The target is a CBS domain-containing protein: MEDVFVARLMSTTLHTVTPDTLVEDAAQLILDNNISSVIVVDEDNRLEGILTTTDFVDIVAKSQPKAQTTVERYMTTDVITAGAQDSILSVAESMTEHGFHHMPVVDEEEGVIGMIATSDLAAYLSQTGQLARS

The starting binder is a nanobody: EVQLVESGGGVVQPGRSLRLSCAASGFTISDYNMHWVRQAPGKGLEWIGNIIETGFTFNNPSLKSLVTISRDDSTNTLYLQMNSLRAEDTAIYYCARPDIPGRPGSLPYWGKGTLVTVSS

Here is the predicted structure of the unmutated complex.
Amino acid sequence: MEDVFVARLMSTTLHTVTPDTLVEDAAQLILDNNISSVIVVDEDNRLEGILTTTDFVDIVAKSQPKAQTTVERYMTTDVITAGAQDSILSVAESMTEHGFHHMPVVDEEEGVIGMIATSDLAAYLSQTGQLARS
Amino acid sequence: EVQLVESGGGVVQPGRSLRLSCAASGFTISDYNMHWVRQAPGKGLEWIGNIIETGFTFNNPSLKSLVTISRDDSTNTLYLQMNSLRAEDTAIYYCARPDIPGRPGSLPYWGKGTLVTVSS
């Protein structure tokens, strides 16, 4: 069985915001694009954090009534990332060990270049089963 | 109609270089993450690498620096440069395109492949 690498499966259609983006604007981006997370980047496309739909549960639960609450206040900053040439086995192990479902893919030169999620792994397994039957 | 046509295969001696082409039609090649995949006789598919929409490339680390992927947007053509060819590089080489731009998990569009035979 050959290895499968992050670059093979990662999503490159990215939805990014900046740390000073209002959480309601980030929520609108999530709703408009039917996605479950946004990546928070600086002006040089360097990873600052990740904000997920689960974080909005926390925002609502904590009853922060400020109209101008920003993404940086609620984003996860200790994000575990992947490289494009990492194996998907190592990614799956990292997701399981740390309980994450999304990993930004980061390049030393270009910054954030992709996202890999548990759904990407599941889609690959589904396709592999279909190819074996065809 | 989406079509991918590989060319440039043939018989080549070990240690030589070879450049494969994949002519694309029915879509703009730079809109998609394009892939090279190969299948040696009696073996499974092996991913060689891809080029993403921005032009950056990622190679299978097991192939190290033996291959270079490139794209010419003006001719809508994908390339695979292979150097220092060995007998184990004998395979049918395919280019492939994902269904949706930016989501390369599924590869439903394949060319017919081009055979490369490395033998002395």
């Amino acid at each position: 069985m050959e290895d499968v690498f992050v670059a093979r499966l990662m999503s490159t259609t990215l939805h990014t915001v900046t740390p000073d983006t209002l959480v309601e604007d980030a929520a609108q981006l999530i709703l408009d694009n039917n996605i479950s997370s946004v990546i928070v980047v600086d002006e040089d496309n360097r990873l600052e954090g990740i904000l997920t739909t689960t974080d909005f549960v926390d925002i609502v639960a904590k009853s922060q009534p400020k109209a101008q609450t920003t993404v940086e206040r609620y984003m996860t900053t200790d994000v575990i990332t992947a490289g494009a040439q990492d194996s998907i086995l190592s990614v799956a192990e990292s997701m399981t060990e740390h309980g994450f479902h999304h990993m930004p893919v980061v390049d030393e030169e270009e910054g954030v270049i992709g996202m890999i999620a548990t759904s990407d792994l599941a889609a690959y397994l589904s396709q592999t089963g279909q190819l074996a039957r065809s | 109609e989406v079509q991918l046509v590989e060319s440039g295969g043939g018989v080549v001696q070990p240690g030589r270089s070879l450049r494969l082409s994949c002519a694309a039609s029915g879509f703009t090649i730079s809109d998609y993450n394009m892939h090279w995949v190969r299948q040696a006789p009696g073996k499974g598919l092996e991913w060689i690498g891809n080029i993403i929409e921005t032009g950056f490339t990622f190679n299978n680390p097991s192939l190290k620096s033996l291959v270079t992927i490139s794209r010419d947007d003006s001719t809508n053509t994908l390339y695979l440069q292979m150097n220092s060819l060995r007998a184990e590089d004998t395979a049918i080489y395919y280019c492939a395109r994902p269904d949706i731009p930016g989501r390369p998990g599924s590869l439903p569009y394949w060319g017919k492949g081009t055979l490369v035979t490395v033998s002395s």

The site centres on the target's stretch from F5 to T12, where helical A7, R8 and L9 lead into a loop. Target loop residues A84, Q85 and E110, strand residue I113 and a helix bearing D120, A123, Y124 and Q127 lie around it. The nanobody meets this surface with all three CDRs and part of its framework. Numbering is sequential along each chain and follows no antibody scheme.

All structures and effects on binding described here are computed predictions, not measurements. Each mutant is made from, and compared with, the current lead, initially the starting binder.

## Mutant 1: N33->D + N59->Y

N33->D + N59->Y gives a large loss in predicted affinity. In the lead, binder N33 in CDR1 hydrogen-bonds to target T12, and the backbone of binder N59 in CDR2 bonds to target Q85. The mutant cannot be placed reliably on the target. A new charge beside a neutral hydroxyl could be costly, as could the added ring, but the two effects cannot be separated. Neither change is kept.

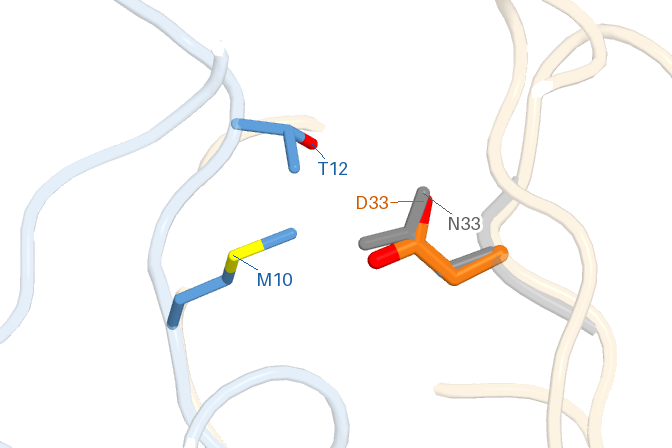
N33->D near target M10 and T12, with the mutant laid onto the earlier pose; the old side chain is gray, the new one orange and the target residues blue. In every panel, a dashed line is a polar contact in that particular model; the text follows the consensus of the predictions, so the two can differ.

## Mutant 2: G105->A

The G105->A mutant's affinity is estimated to be higher than the current lead's. This CDR3 glycine only grazes target R8, L9 and Y124. Alanine rests against target D120, and the backbone of neighbouring binder P104 gains a hydrogen bond to target R8. The methyl group may fill a small gap while restraining a flexible loop. A105 is carried forward.

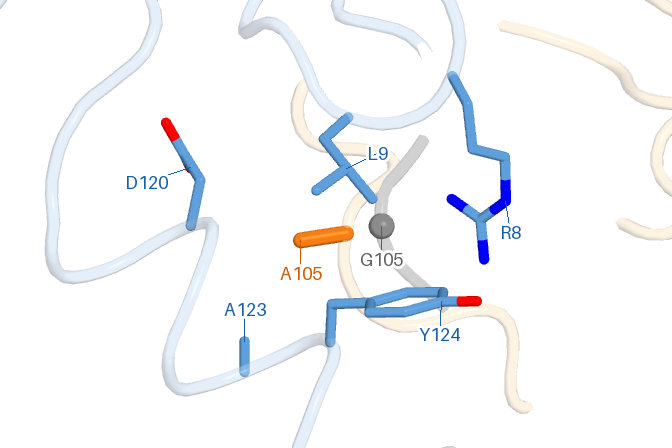
G105->A among target R8, L9, D120, A123 and Y124.

## Mutant 3: N50->M + F56->Y

For N50->M + F56->Y, we'd expect much weaker binding than the lead's. Binder N50 hydrogen-bonds to the backbone of target A7, while binder F56 lies against target E110. The mutant has no dependable pose. Methionine cannot donate asparagine's hydrogen bond, which makes it a plausible cause, although the tyrosine may contribute. The lead stands.

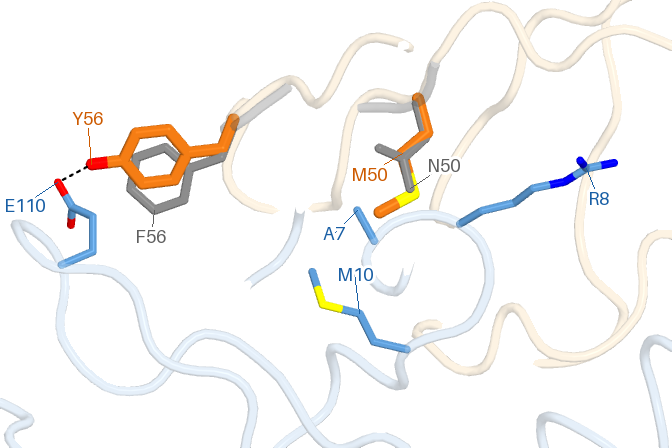
N50->M + F56->Y with target A7, R8, M10 and E110.

## Mutant 4: L107->V

If L107->V is introduced, the predicted verdict is severely impaired binding. In the lead, this CDR3 leucine presses against target R8 and its backbone hydrogen-bonds to target Q127. Valine is a carbon shorter and may not reach the arginine's nonpolar stem, though the mutant's placement is too uncertain to confirm this. Leucine stays.

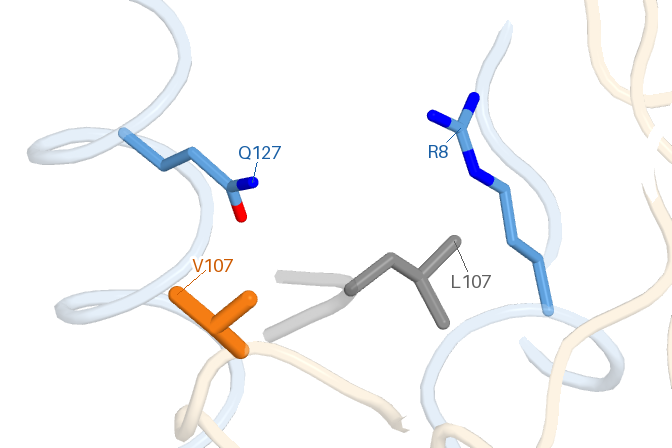
L107->V beside target R8 and Q127.

## Mutant 5: G102->Y

As modelled, G102->Y leaves the binder about as sticky as the current lead. The glycine's backbone hydrogen-bonds to target S11 and T12, whereas tyrosine merely brushes target N34. Nearby, CDR3 loses backbone bonds to target T13 and R8 and contact with L9. In exchange, binder E53 gains packing against target T12 and a bond to T13, and binder P104 meets target S11. These shifts may roughly cancel, and the change is not kept.

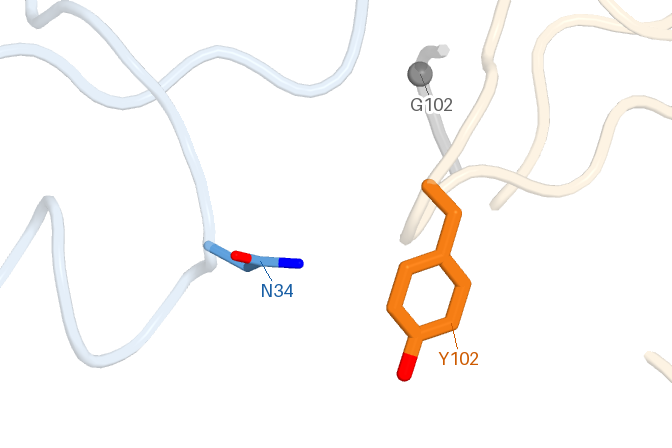
G102->Y near target N34, with the old binder laid onto the new pose.

## Mutant 6: F58->D

With F58->D, the interface is predicted to bind far worse. The CDR2 phenylalanine covers a hydrophobic patch formed by target A7, M10, A84 and I113, and no trustworthy pose emerges with aspartate. It probably leaves the patch uncovered and brings a charge that is expensive to bury. F58 stays.

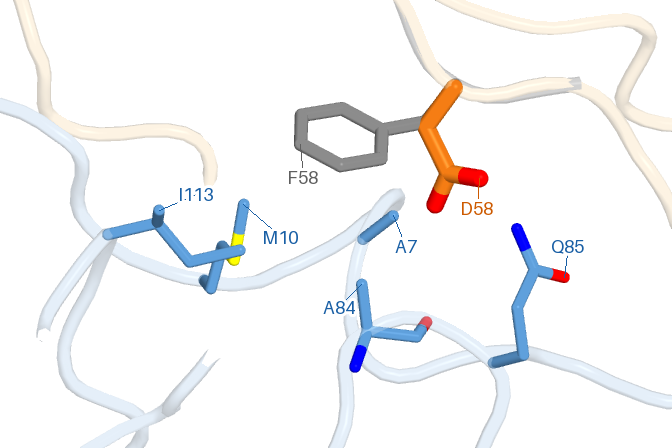
F58->D laid onto the earlier pose, with target A7, M10, A84, Q85 and I113.

## Mutant 7: F56->L

F56->L brings a gain in predicted affinity. Both side chains lie against target E110, so the contacts do not explain the difference. A smaller aliphatic group may simply fit more easily between CDR2 and the glutamate. L56 joins A105 in the lead.

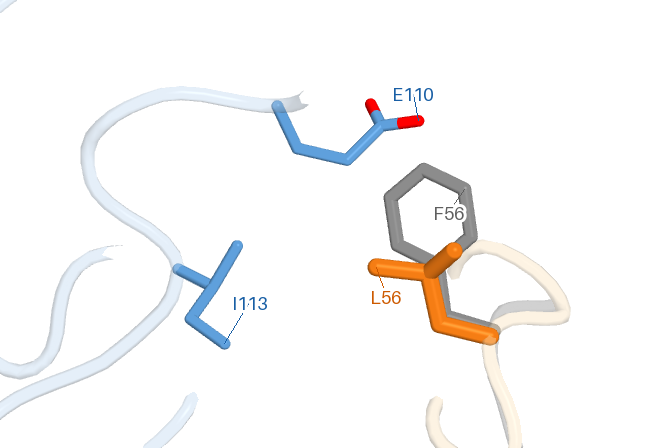
F56->L beside target E110 and I113.

## Mutant 8: N50->Y + F58->M

The affinity of N50->Y + F58->M is estimated to be far below the current lead's. Binder Y50 still hydrogen-bonds to the backbone of target A7 and adds packing there, but binder M58 reaches only A7 of the hydrophobic patch. Hydrogen bonds from binder E53, N59 and P101 to target T12, Q85 and T13, respectively, also disappear. Poorer coverage of the patch, displacement by the bulky tyrosine, or both could be responsible. Both changes are dropped.

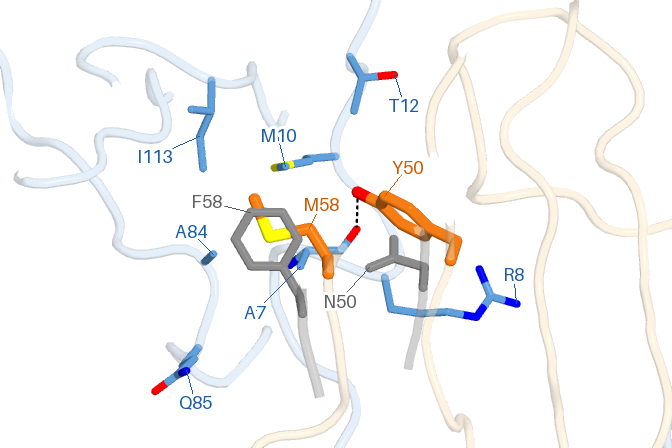
N50->Y + F58->M with target A7, R8, M10, T12, A84, Q85 and I113.

## Mutant 9: F58->Y

For F58->Y, we'd expect binding roughly on par with the lead's. Tyrosine covers target A7, M10, A84 and I113 just as phenylalanine does. Taken with the aspartate and methionine mutants, this suggests that the ring matters and the hydroxyl is merely tolerated. The lead keeps F58.

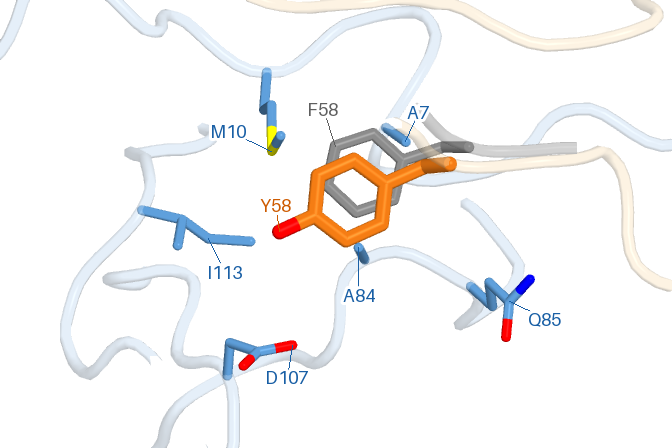
F58->Y with target A7, M10, A84, Q85, D107 and I113.

## Mutant 10: P104->W

Introducing P104->W is predicted to impair binding. The CDR3 proline nestles against target L9 and M10, and its backbone bonds to target R8. Tryptophan gives these up for a glancing contact with target D120. The binder gains some packing at target T12 and I113, but its W47 and N60 lose target F5 and its N59 loses the bond to target Q85. Such distant effects suggest that the large ring shifts the whole nanobody. The change is dropped.

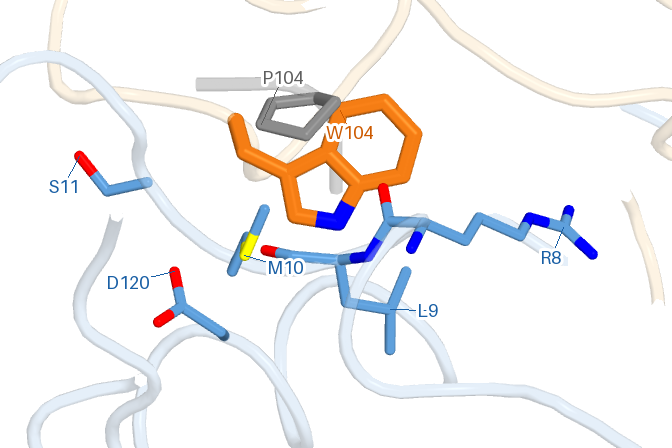
P104->W with target R8, L9, M10, S11 and D120.

## Mutant 11: P104->S

As modelled, P104->S makes the binder stickier toward the target. Serine keeps the backbone bond to target R8 and the contact with L9, but no longer rests on M10. No added contact accounts for the gain; a small polar residue free of proline's ring may let CDR3 settle more comfortably. S104 is carried forward.

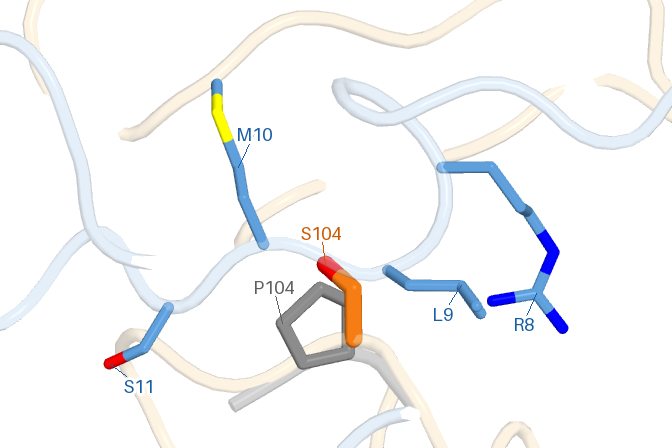
P104->S beside target R8, L9, M10 and S11.

## Mutant 12: N33->I + S106->H

With N33->I + S106->H, the interface is computed to bind better. Binder I33 trades a hydrogen bond to target T12 for packing, which threonine's methyl group can support. In CDR3, serine hardly reaches target Q127, while the longer histidine both lies against it and hydrogen-bonds to it. Binder P101 loses its bond to target T13, and binder S104 its packing against target L9. The new contacts appear to outweigh these losses, but neither change can be credited alone. Both enter the lead.

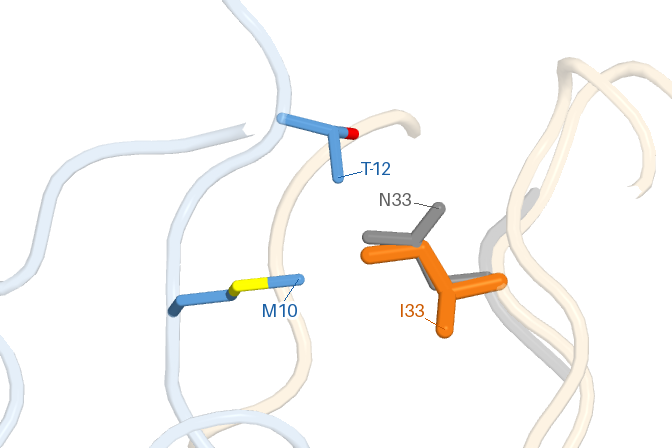
N33->I near target M10 and T12.

## Mutant 13: L107->I

L107->I yields approximate parity in predicted affinity. Isoleucine lies against target R8 as leucine does. Since it shares valine's branching near the backbone, the earlier loss with valine more likely reflects length than branching. L107 is retained.

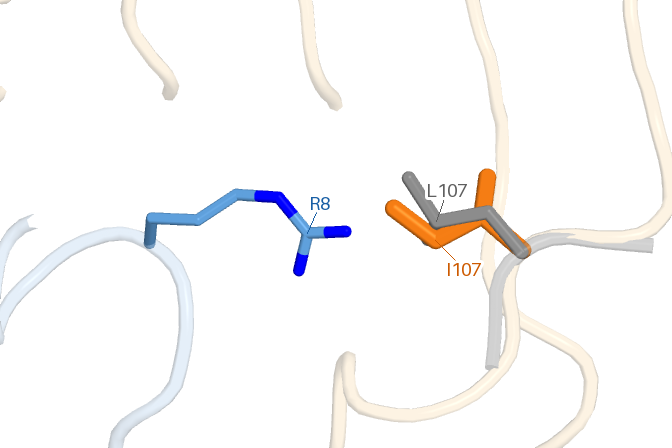
L107->I beside target R8.

## Mutant 14: S104->D

The S104->D mutant's affinity is estimated to be much lower than the current lead's. Aspartate keeps the backbone bond to target R8, adds packing against R8 and L9, and hydrogen-bonds to the L9 backbone, so the contacts alone would suggest the opposite result. Stripping water from a carboxylate may cost more than these interactions return, even near an arginine. Serine stays.

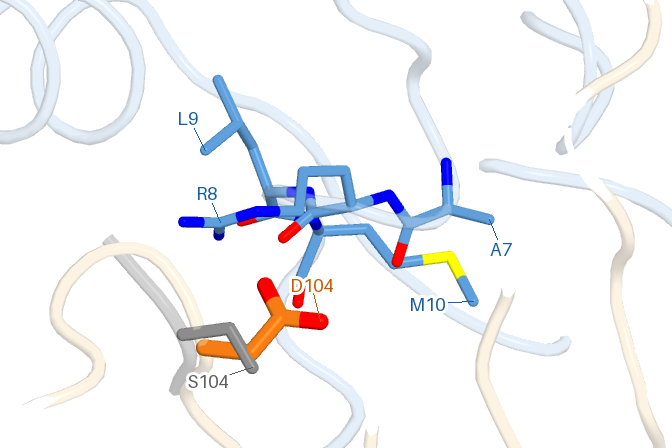
S104->D with target A7, R8, L9 and M10.

## Mutant 15: I33->N + A105->G

For I33->N + A105->G, which restores two starting residues, we'd expect weaker binding than the lead's. Binder N33 again hydrogen-bonds to target T12 instead of packing there, and glycine loses alanine's light contacts with target D120, A123 and Y124. Binder P101 and S104 recover their contacts with target T13 and L9, apparently without compensating. The loss agrees with alanine's benefit in mutant 2 but leaves position 33's share unresolved. The lead stands.

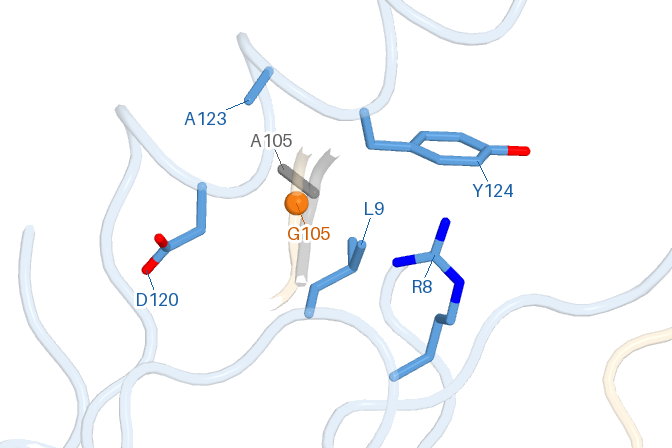
A105->G among target R8, L9, D120, A123 and Y124.

## Mutant 16: S104->L

If S104->L is introduced, the prediction is a large impairment of binding. The serine's backbone bonds to target R8, while the leucine mutant cannot be positioned with confidence. Leucine probably crowds the spot where CDR3 approaches the target, although size alone does not explain why tryptophan's loss against an earlier lead is milder. The change is dropped.

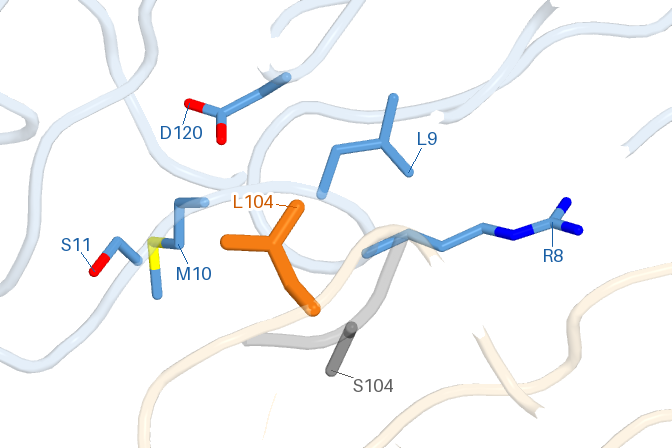
S104->L with target R8, L9, M10, S11 and D120.

## The resulting design

The best design carries N33->I + F56->L + P104->S + G105->A + S106->H. It is predicted to bind far better than the start, and its interface is modelled with confidence.

Its sequence is: EVQLVESGGGVVQPGRSLRLSCAASGFTISDYIMHWVRQAPGKGLEWIGNIIETGLTFNNPSLKSLVTISRDDSTNTLYLQMNSLRAEDTAIYYCARPDIPGRSAHLPYWGKGTLVTVSS

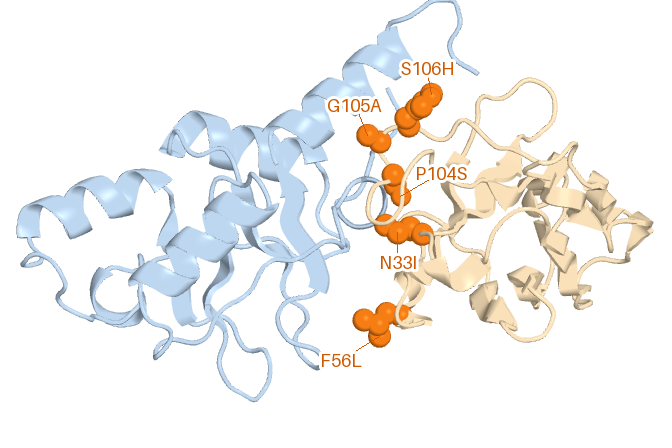
The whole final complex, with the target pale blue, the binder pale orange and the side chains that differ from the start as orange spheres.

## What the target favors

The predictions favor an aromatic ring, F or Y, at binder position 58 over target A7, M10, A84 and I113, and leucine or isoleucine at binder 107 against target R8. Where CDR3 runs close to the target, they favor small, uncharged residues: serine at 104 and alanine at 105. Leucine is preferred to phenylalanine at binder 56. Binder I33 and H106, facing target T12 and Q127, are supported as a pair.

Other contacts persist in the model without being tested individually. Binder H35, W47, N60 and P61 together cover target F5, A7 and R8, and binder N50, E53 and N59 hydrogen-bond to target A7, T12 and Q85, respectively. In the final design, binder R103 also forms a salt bridge with target D120.

On the binder, the predictions argue against aspartate at 58 or 104, bulky residues at 104 and shortening 107 to valine. They also disfavor N33->D + N59->Y and both pairs that replace N50, though no single change in those pairs can be blamed.